Target: Peptidase C39 domain-containing protein from the FCB group (possibly a single domain): MVKKFAIKQPKPQAAVIGKPQERIVFGFSELRPYSYVNCHNDSSFFISFFERLKKLSSLDWNTVNTSARHSFGFEKMQADSLTAAAKQHVPVGMTSLMVFRASGDNHVFLGYRDNNVFQVIFIEYNFGDVYFHGKK

Starting nanobody binder, numbered sequentially along its chain: QVQLVETGGGLVQAGGSLRLSCAASGNISSINVMGWFRQAPGKQRELVAAININGNTYYADSVKGRFTISRDNTKGSVYLQMNSLKPEDTAVYYCAASSRGFREEYEIYWGRGTQVTVSS

Modelled complex:
Amino acid sequence: MVKKFAIKQPKPQAAVIGKPQERIVFGFSELRPYSYVNCHNDSSFFISFFERLKKLSSLDWNTVNTSARHSFGFEKMQADSLTAAAKQHVPVGMTSLMVFRASGDNHVFLGYRDNNVFQVIFIEYNFGDVYFHGKK
Amino acid sequence: QVQLVETGGGLVQAGGSLRLSCAASGNISSINVMGWFRQAPGKQRELVAAININGNTYYADSVKGRFTISRDNTKGSVYLQMNSLKPEDTAVYYCAASSRGFREEYEIYWGRGTQVTVSS
Repeated sequence: MVKKFAIKQPKPQAAVIGKPQERIVFGFSELRPYSYVNCHNDSSFFISFFERLKKLSSLDWNTVNTSARHSFGFEKMQADSLTAAAKQHVPVGMTSLMVFRASGDNHVFLGYRDNNVFQVIFIEYNFGDVYFHGKK
Repeated sequence: QVQLVETGGGLVQAGGSLRLSCAASGNISSINVMGWFRQAPGKQRELVAAININGNTYYADSVKGRFTISRDNTKGSVYLQMNSLKPEDTAVYYCAASSRGFREEYEIYWGRGTQVTVSS
């Protein structure tokens, strides 16, 4: 066989044209089996969440960091402000989480950023499963 | 539509106890969060306690350890046991419910309120 070359690997995300910000990638290897497991037969919940992830994945971190929280941005949440049940699932040593809205619904997902990857820890199905948001 | 009716308010001496009850009627099958707000004269209405469909609870710092919220999902009822009452707890207490949560952008159903007065 001649030269083994021809399989073109895509560029790493860190080398996106004109960087310095990379597009958002969502990781689920640290997702806790809490709250979202209560969805039962609610496929519309996950369809809406997937559409939200699809939209966010088209953005870079620079855009997200400068967006309002009810648009494409996030808010920070202290880990000790979570419900007692959710606290049992927080990774050891984690003191805060980032919170994204799920398509304007009553749902959020929470996690942390590791380079260009947002590692999802919680996907909240019922409002108040992870924390009681919006109190004034 | 959801309708909420509070009972159990009244006059009590400091250190006493009261139990508030709230019954929801109408389209109650979609209610997720129920809770209690209070408003003293000249003050903003504040969330006192909340409980979601799965039994997760929230308490304001000012009432933590003294108040206990509970819920009967079958009846669509929520209760607030208020112990060790202080004059500062004097307010109109409102039952609230939402199919989503207690955020400004969400629809919240409100009861008419019940007066709680704690005498010194």

All structures here are computer models, and every binding outcome is a prediction drawn from them rather than a measurement.

## Mutant 1

Q: With N32D and Y58E in the binder, which way does predicted binding move?

A: Sharply downward. In the starting design, N32 in CDR1 hydrogen-bonds to the backbone of target F127, and Y58 in CDR2 rests against target F132 and K135. The mutant has no reliable pose. Lost aromatic packing or added negative charge could be responsible, but the replacements cannot be judged separately.

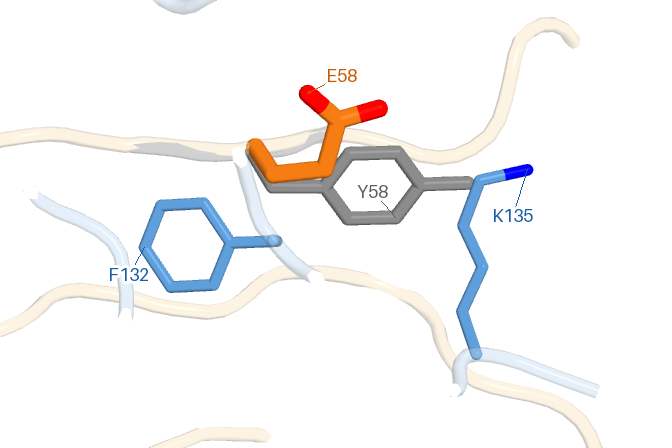
Y58E laid onto the earlier pose by target F132 and K135, with the old side chain gray, the new one orange and target residues blue. In every panel, a dashed line is a polar contact in that particular model; the text goes by what most predictions agree on, which may be fewer bonds.

## Mutant 2

Q: Assume N32G and N54T are introduced. Is binding predicted to drop?

A: No, it is predicted to rise, and both are carried forward. G32 gives up the hydrogen bond to target F127. In CDR2, T54 keeps N54's hydrogen bond to target D129, and packs against target N126 instead of hydrogen-bonding to it. Binder V33 and N56 also reach target F132, suggesting a snugger fit, though neither replacement can take sole credit.

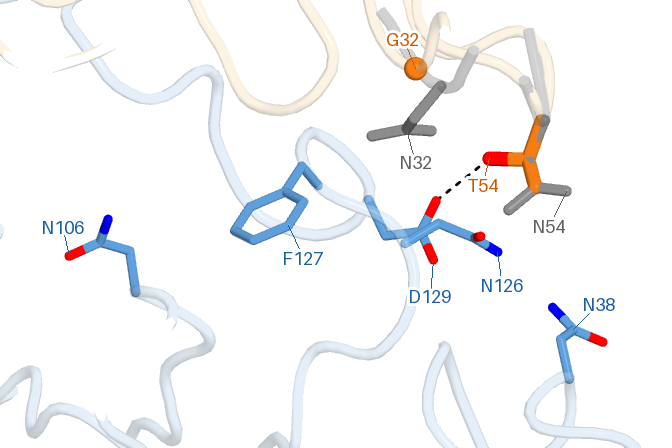
N54T and N32G with target N126, F127 and D129.

## Mutant 3

Q: Do I53T and N56D improve predicted recognition of the target?

A: No, it worsens greatly, and no convincing pose emerges. In the best design so far, CDR2's I53 leans on target N126, while N56 hydrogen-bonds to target Y34 and touches T83, D129 and F132. Threonine offers less packing surface, and aspartate beside target D129 may be repelled.

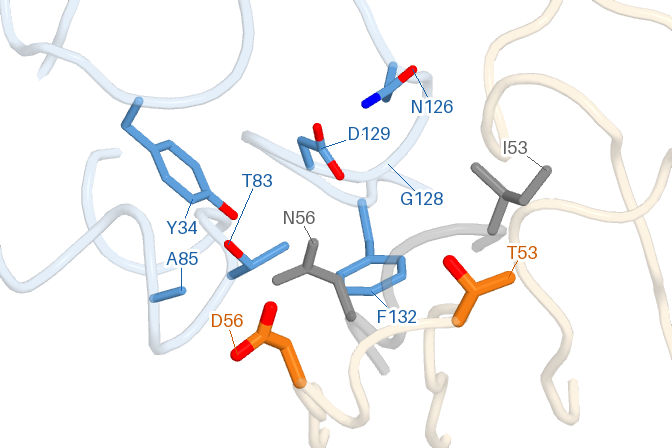
N56D and I53T near target Y34, T83, N126 and D129.

## Mutant 4

Q: What do N52E and Y106Q do to predicted affinity?

A: They lower it steeply, leaving the binder's placement uncertain. N52 in CDR2 hydrogen-bonds to target D129 and the backbone of F127 and G128. Y106 in CDR3 contacts target N106 and H133. A longer, acidic residue at 52 probably fits that polar network poorly, although Y106Q may contribute.

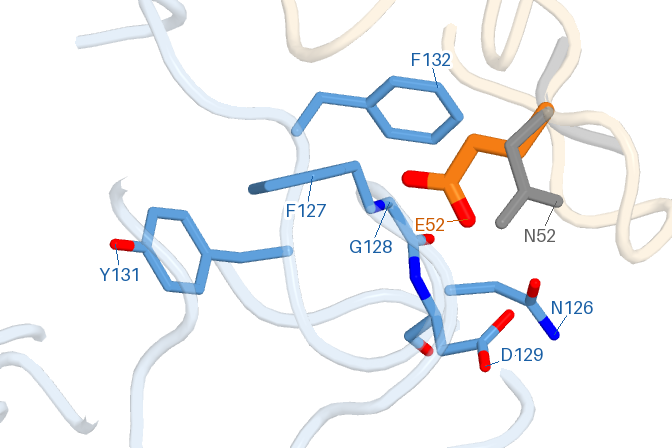
N52E laid onto the earlier pose beside target F127, G128 and D129.

## Mutant 5

Q: Does F102Y leave the binder's predicted affinity intact?

A: No, it drops heavily, and the model finds no dependable pose. F102 in CDR3 makes a backbone-to-backbone hydrogen bond with target H133, which tyrosine could also make, so this contact does not explain the loss. Perhaps the added hydroxyl is hard to accommodate.

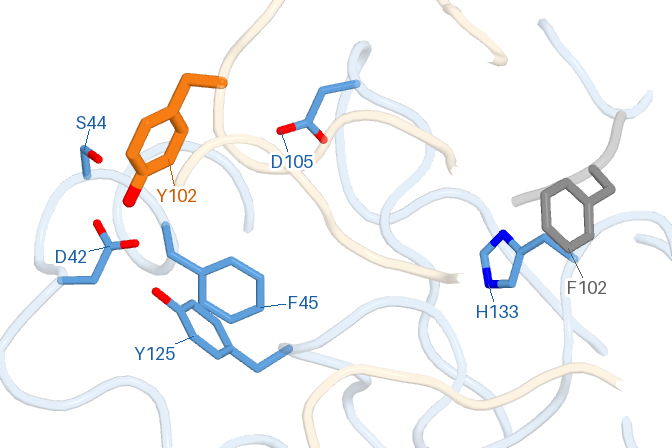
F102Y laid onto the earlier pose near target D105, Y125 and H133.

## Mutant 6

Q: For the G32Q mutant, what is the direction of any predicted change in binding?

A: Upward, so Q32 joins the best design so far. G32 has no lasting contact with the target, whereas glutamine packs against target F127 and hydrogen-bonds to its backbone. The gain likely comes from a side chain both long enough to pack and tipped with an amide.

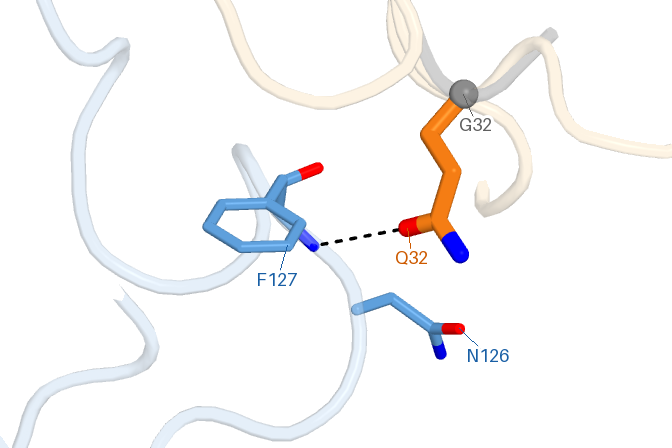
G32Q beside target N126 and F127.

## Mutant 7

Q: Suppose N56I is introduced. Is binding predicted to fall?

A: Yes, by a wide margin, with no trustworthy pose. Binder N56 hydrogen-bonds to target Y34 and lies against T83, D129 and F132. Isoleucine is similar in size but branched and nonpolar, so this site appears to favor a small polar side chain.

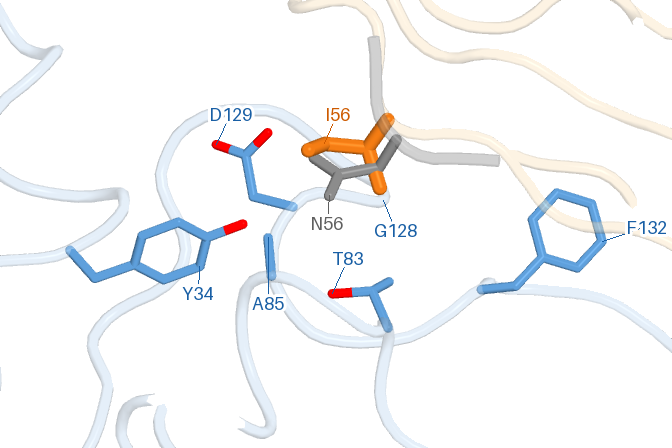
N56I among target Y34, T83, D129 and F132.

## Mutant 8

Q: Do Y58H and Y106D confer better predicted recognition?

A: Yes, recognition improves in the model, and both are kept. H58 retains tyrosine's packing on target F132 but loses K135. Binder D106 only grazes target N106 and H133, which Y106 contacted firmly. Binder L47 and F102 now meet target F132, while V33 and N52 leave it. This repacking may outweigh the lost contacts, but which replacement helps is unresolved.

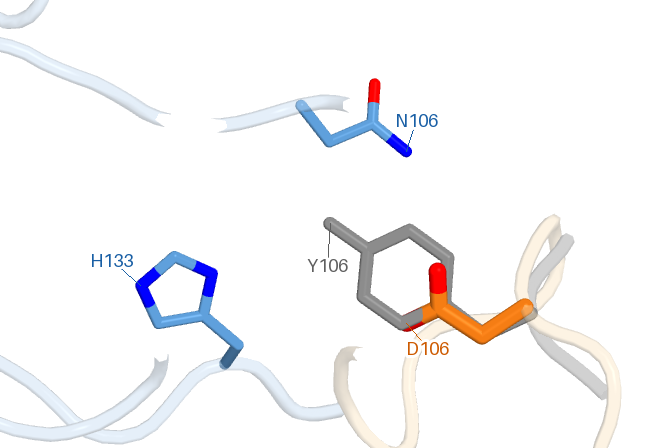
Binder replacement Y106D near target N106 and H133.

## Mutant 9

Q: How do T54D and D106E affect predicted affinity?

A: They reduce it greatly, and the complex cannot be modeled with confidence. Binder T54 packs on target N126 and hydrogen-bonds to D129, so aspartate here would set one acid beside another. That seems the likelier problem, since binder D106 scarcely reaches the target, but neither change is tested alone.

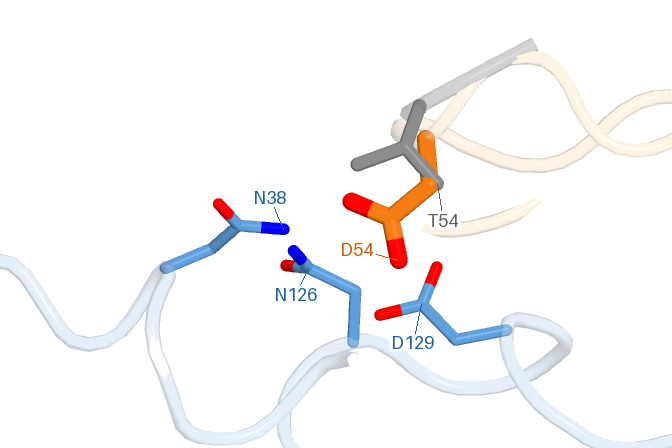
T54D laid onto the earlier pose by target N126 and D129.

## Mutant 10

Q: Is predicted affinity preserved with A50D and D106E?

A: No, it falls steeply, without a credible pose. A50 in CDR2 sits against target F132, and a charged group is plausibly a poor partner for that nonpolar ring. D106E again lengthens a marginal binder residue, and its share of the loss is unknown.

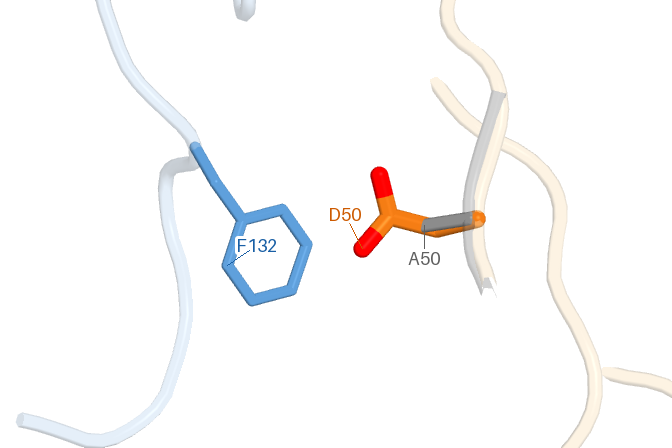
A50D laid onto the earlier pose against target F132.

## Mutant 11

Q: With S99I and E105A in CDR3, which way does predicted binding go?

A: Downward, and the pose shifts. I99, like S99, only brushes target F127. Alanine removes binder E105's salt bridge to target R69, and binder F102 loses its hold on target F132 and H133. The salt bridge may help position CDR3, though S99I could also be involved.

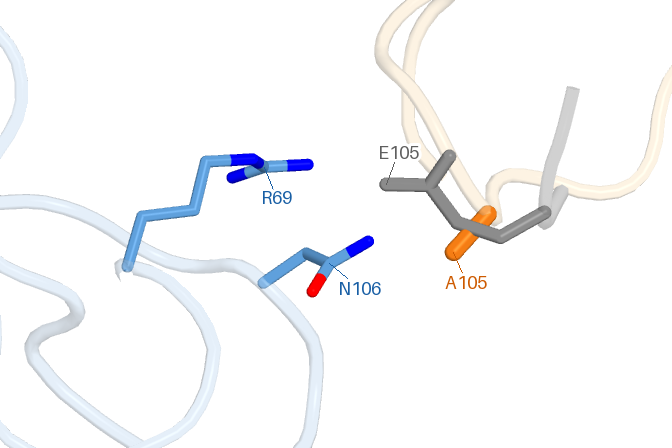
E105A with target R69 and N106.

## Mutant 12

Q: If N52Y is introduced, is binding expected to weaken?

A: Yes, severely, and no clear pose remains. Binder N52 nestles against target G128 while hydrogen-bonding to D129 and the F127 backbone. A bulky ring probably cannot fit there or reproduce the compact amide's bonding geometry.

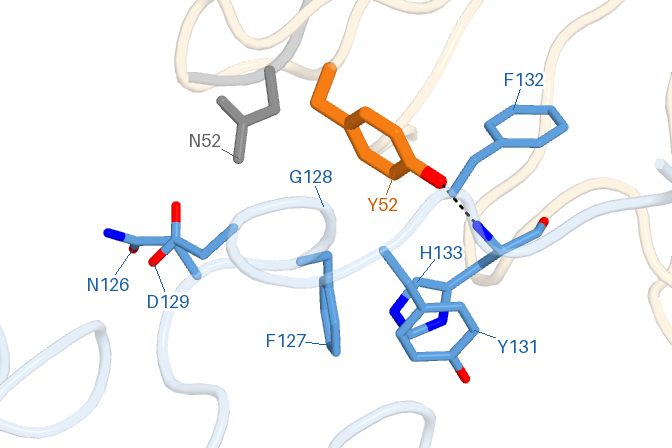
N52Y near target F127, G128, D129 and F132.

## Mutant 13

Q: Do N52E and H58W enhance predicted recognition?

A: No, it becomes much poorer, with the pose in doubt. Glutamate again replaces the binder amide that links target F127 and D129, while tryptophan enlarges the ring facing target F132. N52E recurring in a large loss casts suspicion on it, and leaves tryptophan's own effect open.

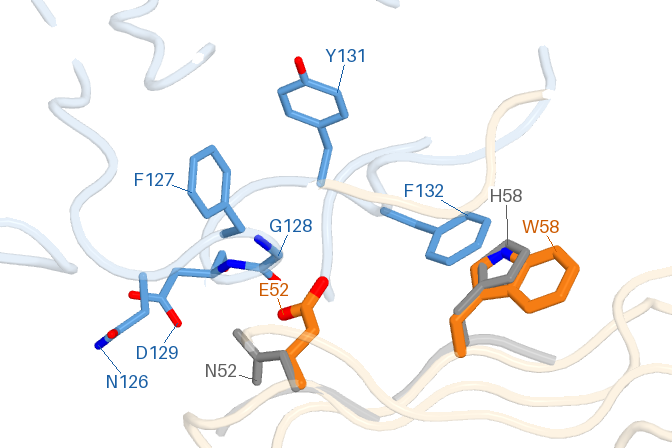
N52E and H58W laid onto the earlier pose near target F127, D129 and F132.

## Mutant 14

Q: What happens to predicted affinity with N52D and S99A?

A: It declines sharply, and the binder cannot be placed reliably. Aspartate matches N52 in size, but lacks its hydrogen-bond donor and brings negative charge toward target D129. Binder S99 has only slight contact with target F127, so position 52 is the likelier cause, suggesting that the right size is not enough.

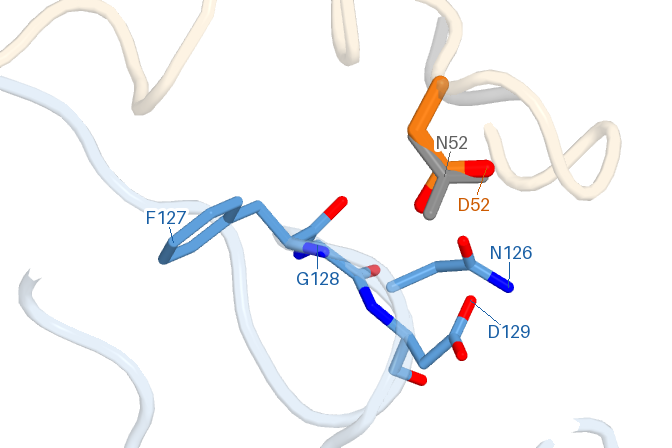
N52D laid onto the earlier pose beside target F127, G128 and D129.

## Mutant 15

Q: Does predicted affinity hold up under N56I and F102E?

A: No, it drops a long way, and no pose is well supported. Binder N56 now hydrogen-bonds to target D129, which isoleucine's side chain cannot do. F102E swaps the ring touching target F132 for an acid. N56I alone was already damaging, so the cost of F102E is unclear.

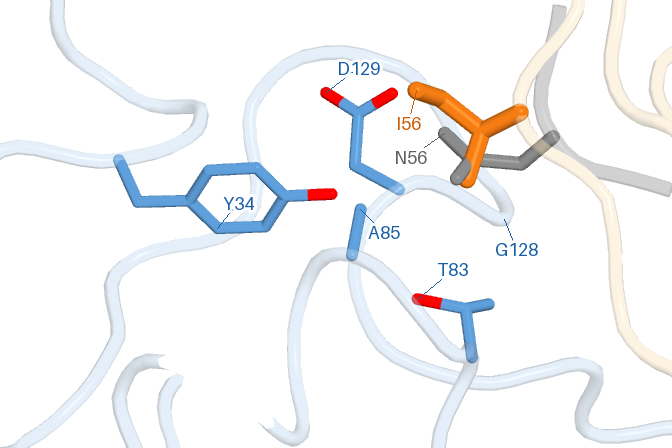
N56I beside target Y34, T83 and D129.

## Mutant 16

Q: For the Q32L mutant, in which direction does predicted binding change?

A: Strongly downward. Leucine still packs on target F127 but cannot make glutamine's hydrogen bond to its backbone. Binder R100 also trades a hydrogen bond to the backbone of target D105 for a salt bridge with it. Since glycine was tolerated earlier, the trouble may include placing a nonpolar group beside polar backbone atoms.

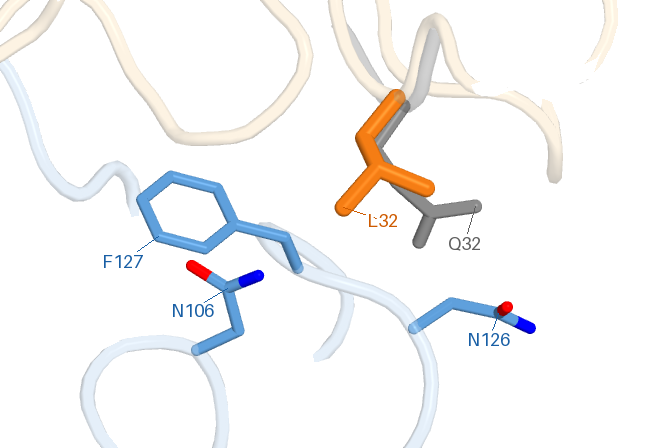
Q32L near target N106, N126 and F127.

## Mutant 17

Q: Assume F102G is introduced. Is binding predicted to decline?

A: Yes, greatly. Binder F102 packs on target F132 and shares a backbone hydrogen bond with H133, whereas G102 merely skims G134. Binder L47 also loses target F132, and R100 loses D105, despite new contacts from V33. The ring probably both supplies packing and steadies CDR3.

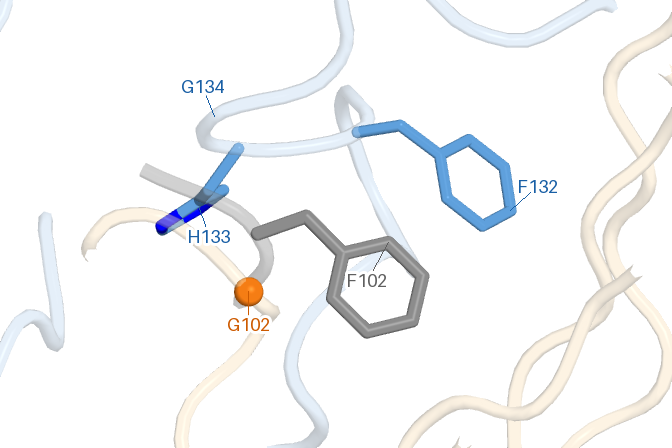
F102G with target F132, H133 and G134.

## The overall best design

Mutant 8 is the best overall, with a confidently modeled interface and much stronger predicted binding than the start. Its net replacements are N32Q, N54T, Y58H and Y106D.

Final sequence: QVQLVETGGGLVQAGGSLRLSCAASGNISSIQVMGWFRQAPGKQRELVAAINITGNTHYADSVKGRFTISRDNTKGSVYLQMNSLKPEDTAVYYCAASSRGFREEDEIYWGRGTQVTVSS

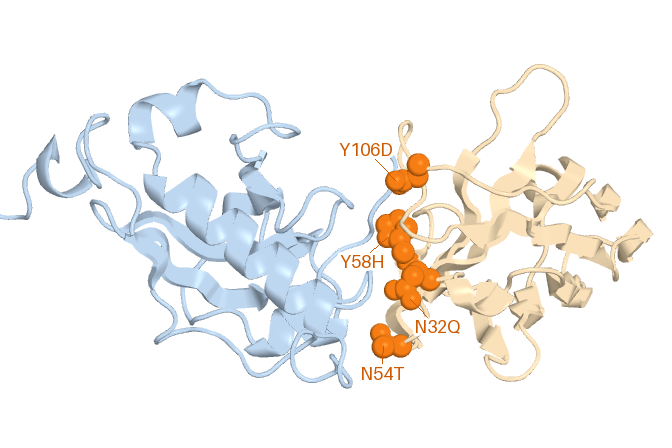
The whole final complex, with the target pale blue, the binder pale orange and side chains that differ from the start as orange spheres.

## What this target wants

The predictions favor a binder that grips the target loop from N126 to H133. Along its first part, they favor neutral, polar side chains: glutamine at binder position 32 for the F127 backbone, and compact N52, T54 and N56 hydrogen-bonding to D129, with I53 packing on N126.

Around target F132, they favor close packing from binder L47, a small A50, a ring at 58 such as histidine, and phenylalanine specifically at 102, whose backbone pairs with target H133. In CDR3, binder R100 contacts target D105, and an acid at binder position 105 appears useful opposite target R69. Binder position 106 does not need an aromatic ring.

The clearest replacements to avoid, each predicted to be very costly on its own, are Q32L, N52Y, N56I, F102Y and F102G. The predictions also disfavor acids near target D129 and F132, at binder positions 50, 52, 54, 56 and 58, although that evidence comes entirely from paired replacements.